Researcher: An exposed phenylalanine sits on a strand of our target, an iron transporter from Pseudomonadota, with charged residues nearby. These are the sequences.

Target: MKKQITLTTLGLLISSMANAGEHPIGDPVEKNGMELAAVYLQPVKMEPMLPGMMQPSDIHLEADIHAIKGNKNGFGEGEWIPYLSIDYEIRKQGSDWRTFGSFMPMVASDGPHYARNIKLDGAGKYELRYHIEPPPINGFYRHTDKETGVGKWWQPFDLKWEFTYLGAGKKGGY

Starting minibinder, 72 residues: MTKNEKKYEAMDLLPEVLWEGGDIEEAIEEIAEILGERKAEVLRKALEAYMAGDRRIRFFIFEMVEELLDEE

The two are predicted to dock like this:
Amino acid sequence: MKKQITLTTLGLLISSMANAGEHPIGDPVEKNGMELAAVYLQPVKMEPMLPGMMQPSDIHLEADIHAIKGNKNGFGEGEWIPYLSIDYEIRKQGSDWRTFGSFMPMVASDGPHYARNIKLDGAGKYELRYHIEPPPINGFYRHTDKETGVGKWWQPFDLKWEFTYLGAGKKGGY
Amino acid sequence: MTKNEKKYEAMDLLPEVLWEGGDIEEAIEEIAEILGERKAEVLRKALEAYMAGDRRIRFFIFEMVEELLDEE
Repeated sequence: MKKQITLTTLGLLISSMANAGEHPIGDPVEKNGMELAAVYLQPVKMEPMLPGMMQPSDIHLEADIHAIKGNKNGFGEGEWIPYLSIDYEIRKQGSDWRTFGSFMPMVASDGPHYARNIKLDGAGKYELRYHIEPPPINGFYRHTDKETGVGKWWQPFDLKWEFTYLGAGKKGGY
Repeated sequence: MTKNEKKYEAMDLLPEVLWEGGDIEEAIEEIAEILGERKAEVLRKALEAYMAGDRRIRFFIFEMVEELLDEE
């Protein structure tokens, strides 16, 4: 009881500061033994710095993907799913503006995730699409024997959301 | 069509090939109408590498296409 109270109090203070900077996009989705969420926050600095990553940006867009209970591919509940290939498409409603790209795996103080700094087209409503491919495309193997094998990987799939970006300098609008 | 309309039309072909099982040859023919044959052939090699699972090309394929579309 004492430990839970202490952790809860400390966690609320930290979560409040972190939540002020993070913006969930829609609701998380459960699919293929995973919970998948889209989130954005302010742009961040990263290493390694590749040429395509040097452009000005408005948000740091994340795909947060963790196993749920009963995952058939060998992951325990809450485990991050490595080696995914995740591409995104963003379209601004009421405009012909759109952009495409791929997420990189990276790690922050709260753990590993998939993300990229992205330049948007000002405040407005946007449509977001993720295209997600399973780990074998990136060279990730699975056991298939009777004693240690895990289930077959799922087929590539898309997820879609909408979000409103309020623009730079407004609360919640990075 | 404007330059931006050509760019977005060409970029829309990428998901059809990369994600939805579309025919690479058909997409390259359409891209060649927009970009010309030389740029389309460069994109063919990138698309083939992407489909073969080249991890490094996957991080850049869309920006590379956009840059080729913006060049004269």

Modeller: That is the target's F100, and the binder meets this face mainly with helices 1 and 4. Every structure and effect on binding here is a computational judgement from a predicted interface, not a measurement. Each mutant is compared with the incumbent, the best design so far.

Researcher: Does Y8→F make this a better binder?

Modeller: No, a worse one by prediction. Y8, on helix 1, rests against target D96, W97 and R98 and hydrogen-bonds to R98 through backbone. Removing just its hydroxyl leaves no reliable pose. A wholly nonpolar side chain may suit this charged patch poorly.

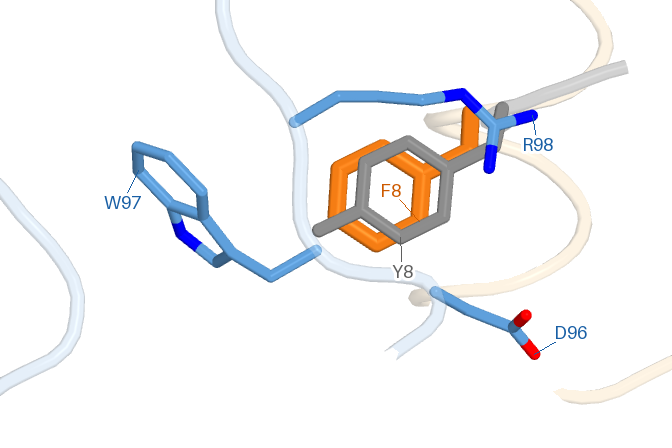
Y8→F beside target D96, W97 and R98, with the old side chain gray, the new one orange and target residues blue. In every panel, a dashed line is a polar contact in that particular model; some don't hold up in repeat predictions, and the text doesn't count them.

Researcher: Tell me if G53→I compromises binding.

Modeller: Yes, predicted binding is badly compromised. G53 lies in a binder loop and only grazes target I137. Isoleucine might seem a natural partner, yet the mutant finds no convincing placement. The loop may need glycine's small size or backbone freedom.

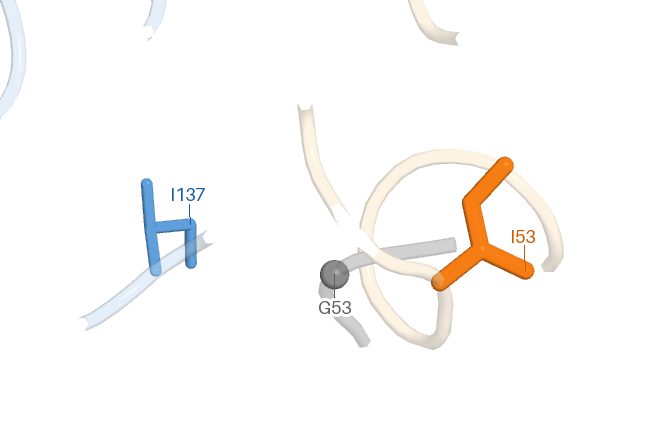
G53→I laid onto the earlier pose, near target I137.

Researcher: Would E9→D be a stronger or a weaker candidate?

Modeller: Weaker, the prediction suggests, and its pose is uncertain. E9, on helix 1, hardly reaches target R98, so contacts explain little. Aspartate keeps the charge but is less favorable in helices, which may matter.

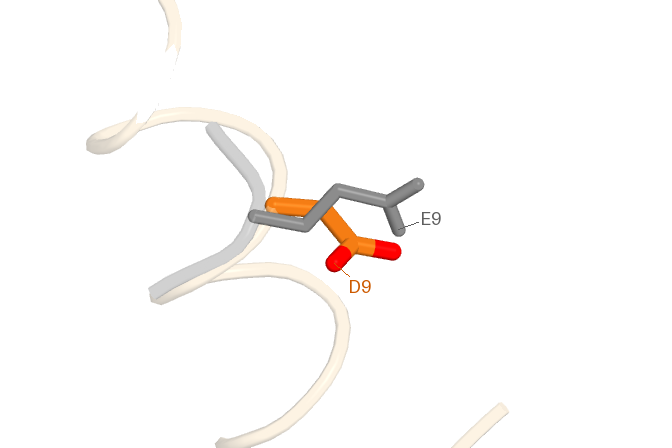
E9→D laid onto the earlier pose, with no target residue close enough to draw.

Researcher: Would R58→K + F59→L be a step backward?

Modeller: No, computationally more like standing still, so the incumbent stays. Both sit on helix 4. K58 keeps the hydrogen bond to target S85 but loses arginine's salt bridge with E133 and backbone bond to S102. L59 keeps the backbone bond to target R116 but gives up packing on F103, M104 and P105. The contacts don't explain why these losses cost so little.

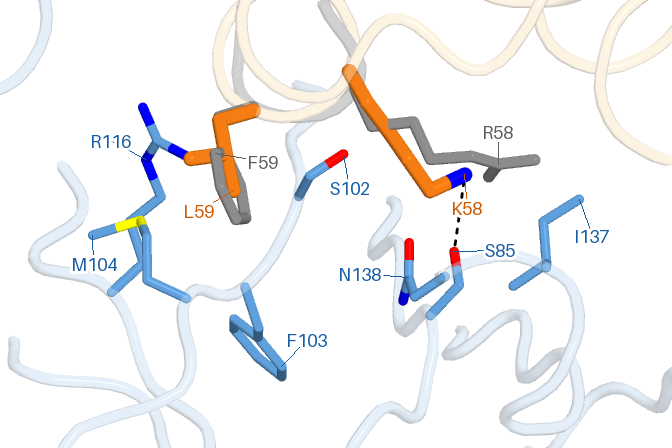
R58→K + F59→L, with target S85, S102, F103, M104 and R116 among the residues drawn.

Researcher: Does G53→V show enhanced affinity over the incumbent?

Modeller: No, predicted affinity is greatly diminished, with no trustworthy pose. Valine is smaller than isoleucine, but both branch next to the backbone, which plausibly strains or crowds this loop beside target I137.

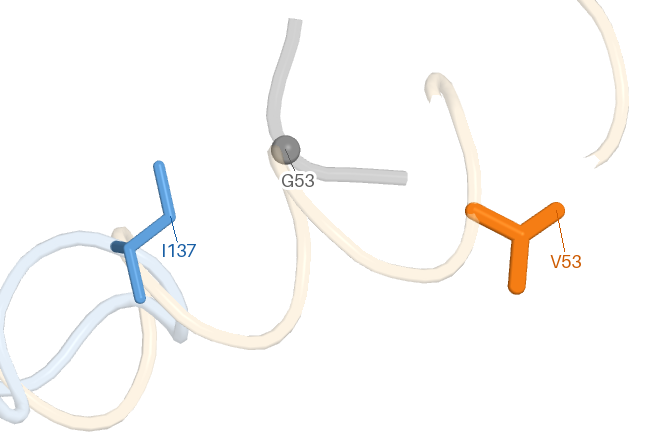
G53→V laid onto the earlier pose, near target I137.

Researcher: Does F62→R improve the binder?

Modeller: No, it is predicted to be far worse. F62, on helix 4, lies against target D87, F100 and G101. Arginine could in principle pair with D87, but no dependable complex emerges. A flat, nonpolar ring probably covers F100 and the neighboring glycine better than a flexible, charged chain.

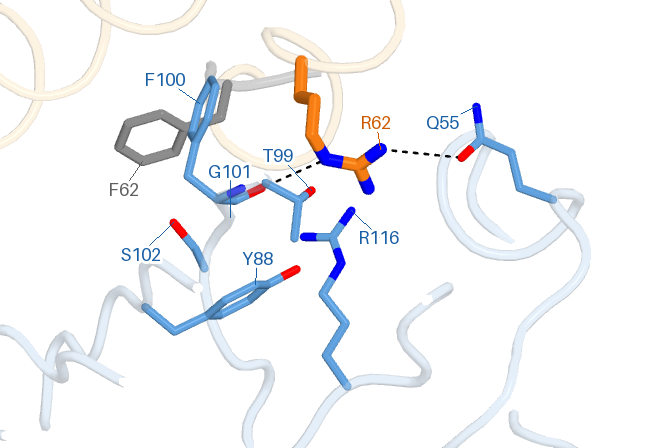
F62→R, with target T99, F100, G101 and S102 among the residues drawn.

Researcher: Tell me if R55→K + E63→D harms binding.

Modeller: It doesn't; it strengthens predicted binding, and this becomes the incumbent. Both helix 4 positions keep their charge. R55 packs on target N138, whereas K55 only brushes I137 and N138. D63 retains the salt bridge to target R116 but leaves G52. Binder W19 gains packing on target F100, and binder R58 a salt bridge with target D87, while the polar links of binder E20, Y50 and R58 to target R129, D87 and S85, respectively, disappear. A better central fit may be responsible, but neither mutation can be credited alone.

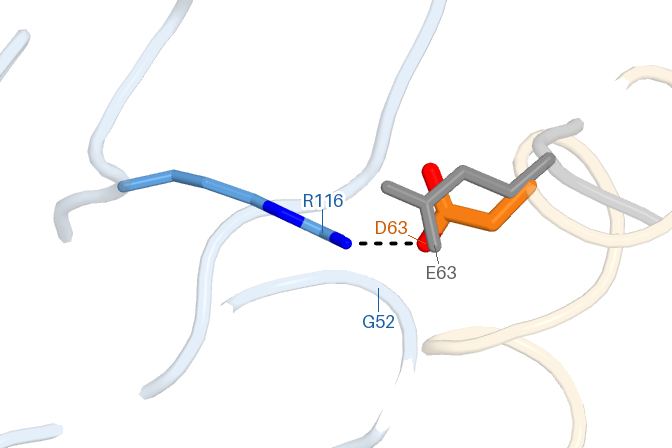
The E63→D part of the pair, with target G52 and R116.

Researcher: Would W19→H + K55→N be a stronger or a weaker candidate?

Modeller: Much weaker, it seems from the prediction, with no settled pose. W19, on helix 1, hydrogen-bonds to target D87 and packs against D87, F100, R129 and H131. Histidine's smaller ring probably cannot span that surface. K55 makes only glancing contact, so I suspect the tryptophan loss, though the pair leaves that unproven.

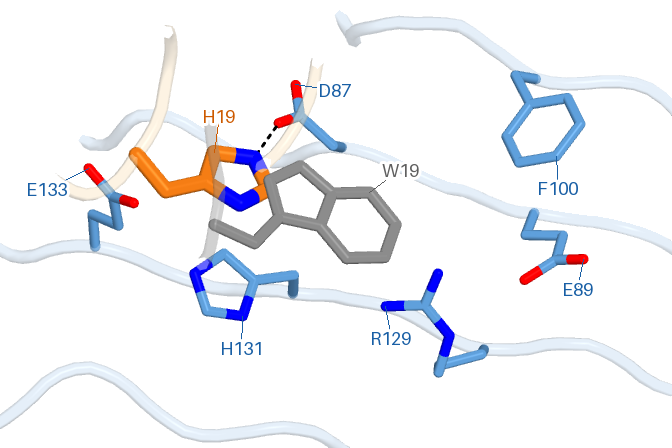
The W19→H part of the pair, with target D87, E89, F100, R129, H131 and E133.

Researcher: Would M11→Q be a step backward?

Modeller: Yes, modelled binding worsens. M11, on helix 1, packs against target F100. The mutant docks differently, with Q11 making a backbone hydrogen bond to target Q155. Losing a nonpolar partner for F100 may unsettle the original arrangement.

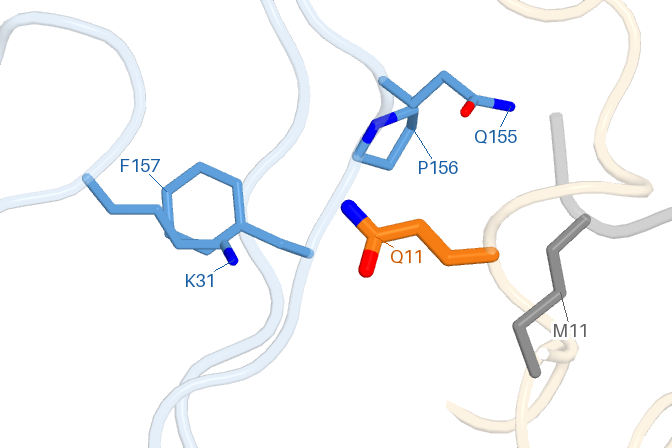
M11→Q, with the old binder laid onto the new pose near target K31, Q155, P156 and F157.

Researcher: Does Y8→N show enhanced affinity over the incumbent?

Modeller: Yes, predicted affinity is enhanced, and we carry it forward. N8 gives up tyrosine's packing on target D96 and W97, stays against R98, and adds a hydrogen bond to the D96 backbone. Binder N4 and K7 gain hydrogen bonds to target D96 and the R98 backbone, respectively, although binder D12 loses its salt bridge to target R91. Taken with the phenylalanine result, this suggests that polarity matters more here than a ring.

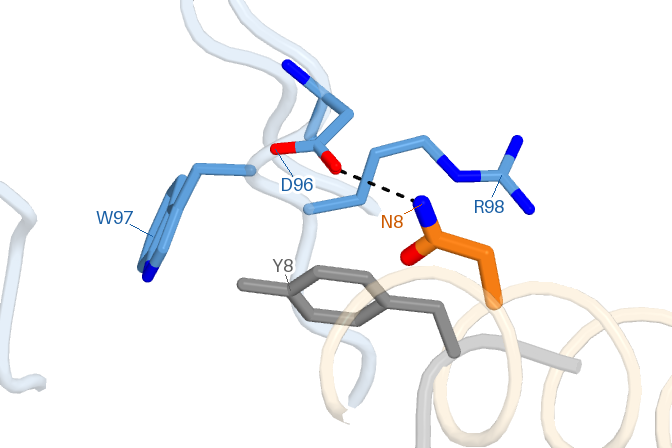
Y8→N beside target D96, W97 and R98.

Researcher: With N8 in place, does M11→Q make a better binder?

Modeller: No, a far worse one in the prediction. This time Q11 stays on target F100 and also packs on and hydrogen-bonds to R98. But the new hydrogen bonds from binder N4, K7 and N8 vanish, even as earlier ones elsewhere return. An amide may be a poor substitute for methionine against the ring, and may draw helix 1 out of position.

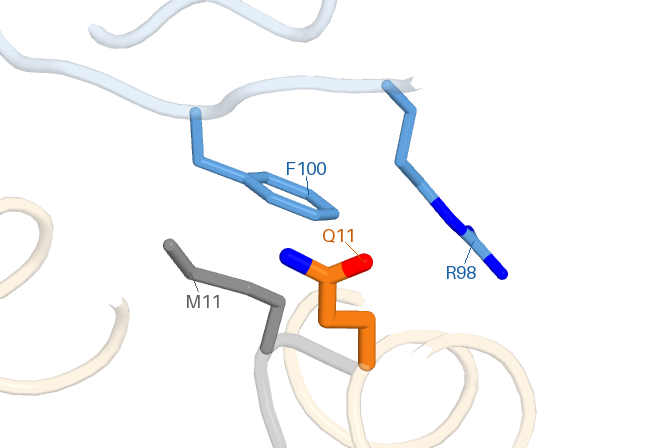
M11→Q beside target R98 and F100.

Researcher: Tell me if N8→Q compromises binding.

Modeller: Yes, computed binding suffers. Q8 still hydrogen-bonds to the target's D96 backbone and to R98, and now packs on D96. Binder K7, however, loses its bond to the target's R98 backbone. The longer amide may shift the helix, though with contacts gained elsewhere the explanation is uncertain.

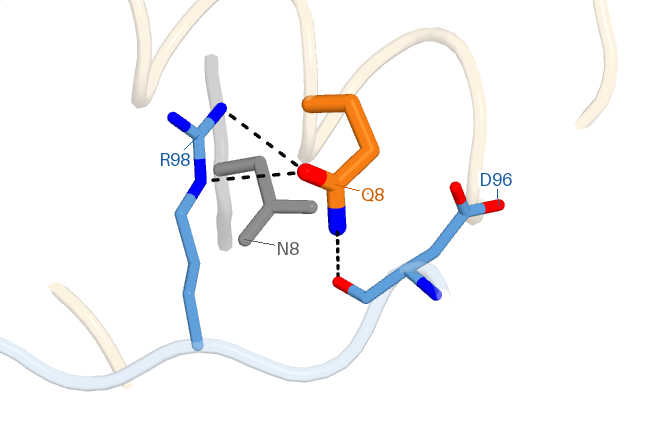
N8→Q beside target D96 and R98.

Researcher: Would N4→Q be a stronger or a weaker candidate?

Modeller: Stronger, by prediction, so it becomes the incumbent. Near the start of helix 1, N4 hydrogen-bonds to target D96. Q4 instead packs on D96 and W97 and reaches the R98 backbone, while binder K7 moves from that backbone to target T99. The extra reach seems useful here, enough to outweigh binder E5 approaching the like-charged target D96.

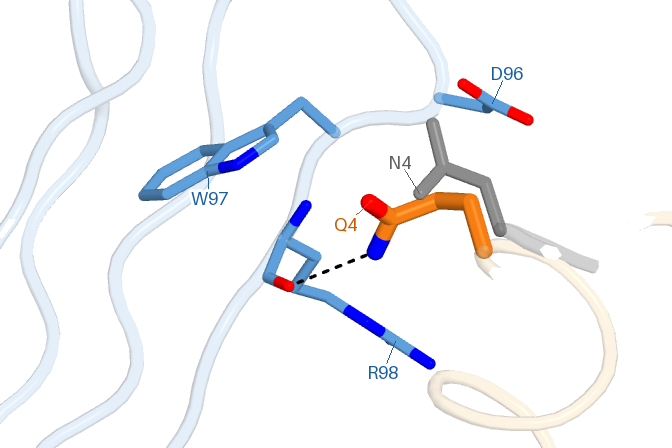
N4→Q beside target D96, W97 and R98.

Researcher: Would Q4→R be a step backward?

Modeller: Yes, predicted binding worsens. R4 keeps the packing on target D96 and W97 and forms a salt bridge with D96. But the bond to the target's R98 backbone goes, as do binder K7's contacts with target T99. An exposed salt bridge apparently does not repay those losses along the strand.

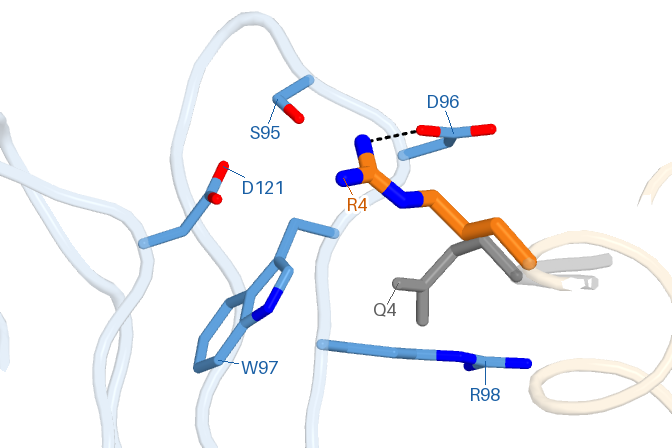
Q4→R with target S95, D96, W97, R98 and D121.

Researcher: Does P15→A show enhanced affinity over the incumbent?

Modeller: Yes, enhanced according to the prediction, and it is kept. Both residues pack on target F100, and binder K7 regains its bond to the target's R98 backbone. Proline lacks the backbone NH that a helix uses for hydrogen bonding, so alanine probably regularizes helix 1 while remaining small and nonpolar.

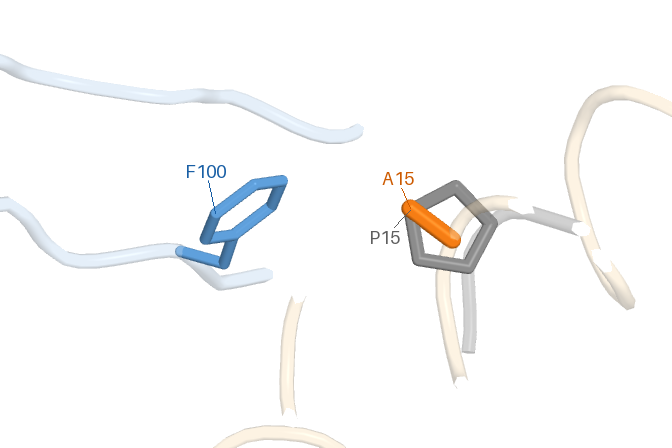
P15→A against target F100.

Researcher: Does K55→R + R58→H make this a better binder?

Modeller: No, it is modelled as worse. R55 just skims target N138. H58 packs on and hydrogen-bonds to target S85, D87 and S102, but lacks arginine's salt bridges with D87 and E133. Binder A15 also leaves target F100, and binder E67 loses a bond to the target's G52 backbone. Mostly neutral histidine may suit the acidic patch less well, although the reversal at position 55 could contribute.

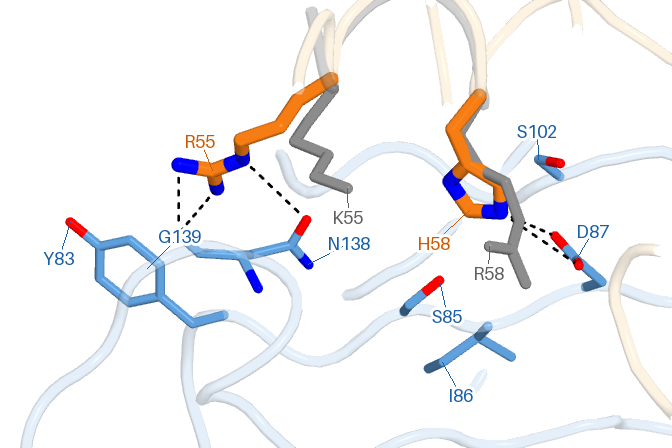
K55→R + R58→H, with target S85, D87, S102 and N138 among the residues drawn.

Researcher: Tell me if M11→I weakens binding.

Modeller: Yes, predicted binding falls sharply. M11 by now lies across target T99 and F100, while I11 touches only F100. Binder K7 loses target T99, and binder A15 loses target F100. Given the glutamine results, this position seems to need a side chain that is both nonpolar and unbranched.

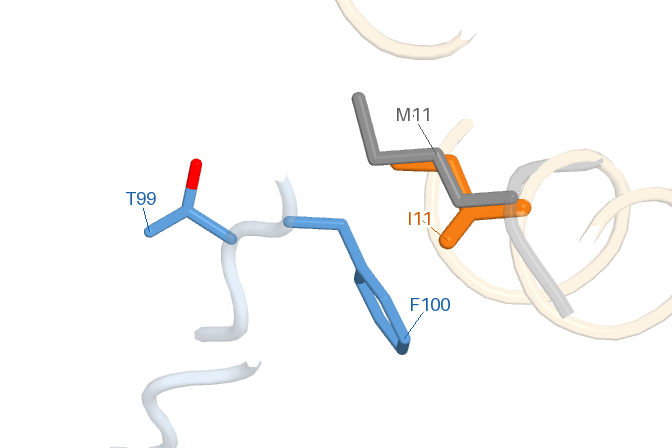
M11→I beside target T99 and F100.

Researcher: Would F59→V + F62→L be a stronger or a weaker candidate?

Modeller: Far weaker, the prediction indicates. F59 packs on target L50, M104 and P105; V59 touches S102 and M104 instead, keeping the backbone bond to R116. L62 stays on target F100 and G101 but loses D87. Across the interface, binder K7 and A15 lose contacts too. Removing both rings probably leaves helix 4 fitting poorly. Leucine at 59 was tolerated alongside K58, so I suspect position 62 or valine's shape, but cannot separate them.

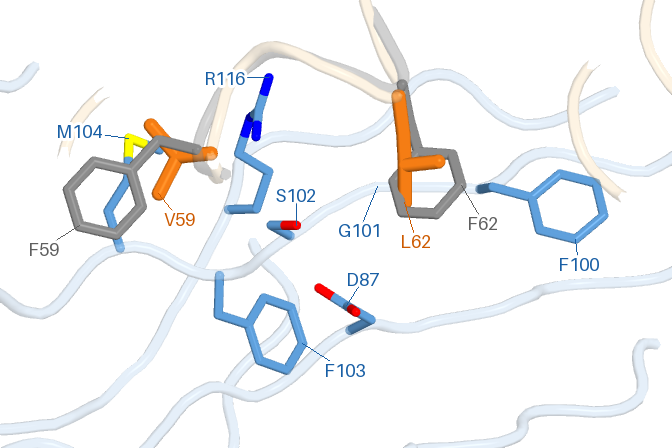
F59→V + F62→L, with target D87, F100, G101, S102, M104 and R116 among the residues drawn.

Researcher: Which design comes out best overall?

Modeller: The one carrying N4→Q + Y8→N + P15→A + R55→K + E63→D. It is predicted to bind far better than the start, with a confidently modelled interface.

Final sequence: MTKQEKKNEAMDLLAEVLWEGGDIEEAIEEIAEILGERKAEVLRKALEAYMAGDKRIRFFIFDMVEELLDEE

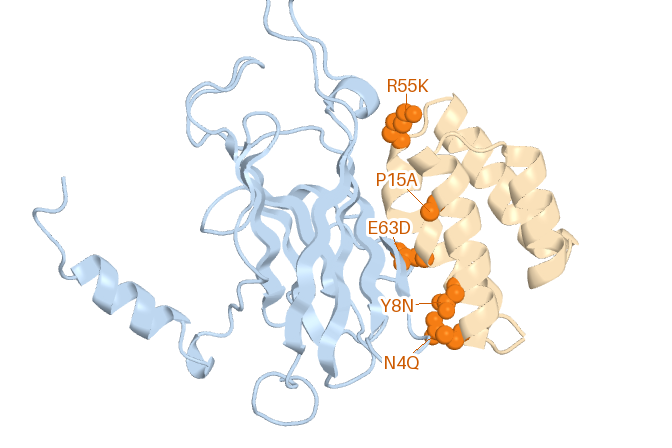
The final complex, with the target pale blue, the binder pale orange and side chains that differ from the start as orange spheres.

Researcher: What does this target want from a binder?

Modeller: The predictions favor nonpolar cover for target F100: flexible methionine at binder position 11, small alanine at 15, and the rings of W19 and F62. Beside that, binder F59 covers target L50, M104 and P105, though it appears less strictly required.

Along the target's D96 to T99 stretch, they favor neutral amides that reach the backbone, the longer glutamine at binder position 4 and the shorter asparagine at 8, supported by K7. The best design also pairs binder R58 with target D87 and E133, binder D63 with target R116, and binder D12 with target R98, though these pairings are not tested singly.

The predictions argue against branched residues replacing binder G53, glutamine or isoleucine at 11, proline at 15, aspartate at 9, phenylalanine at 8, and arginine at 4 or 62. Shrinking the central aromatic residues also looks risky, on the evidence of paired mutations. An added hydrogen bond or salt bridge is not favored for its own sake, since several mutants gain one yet disturb their neighbors and are predicted to bind worse.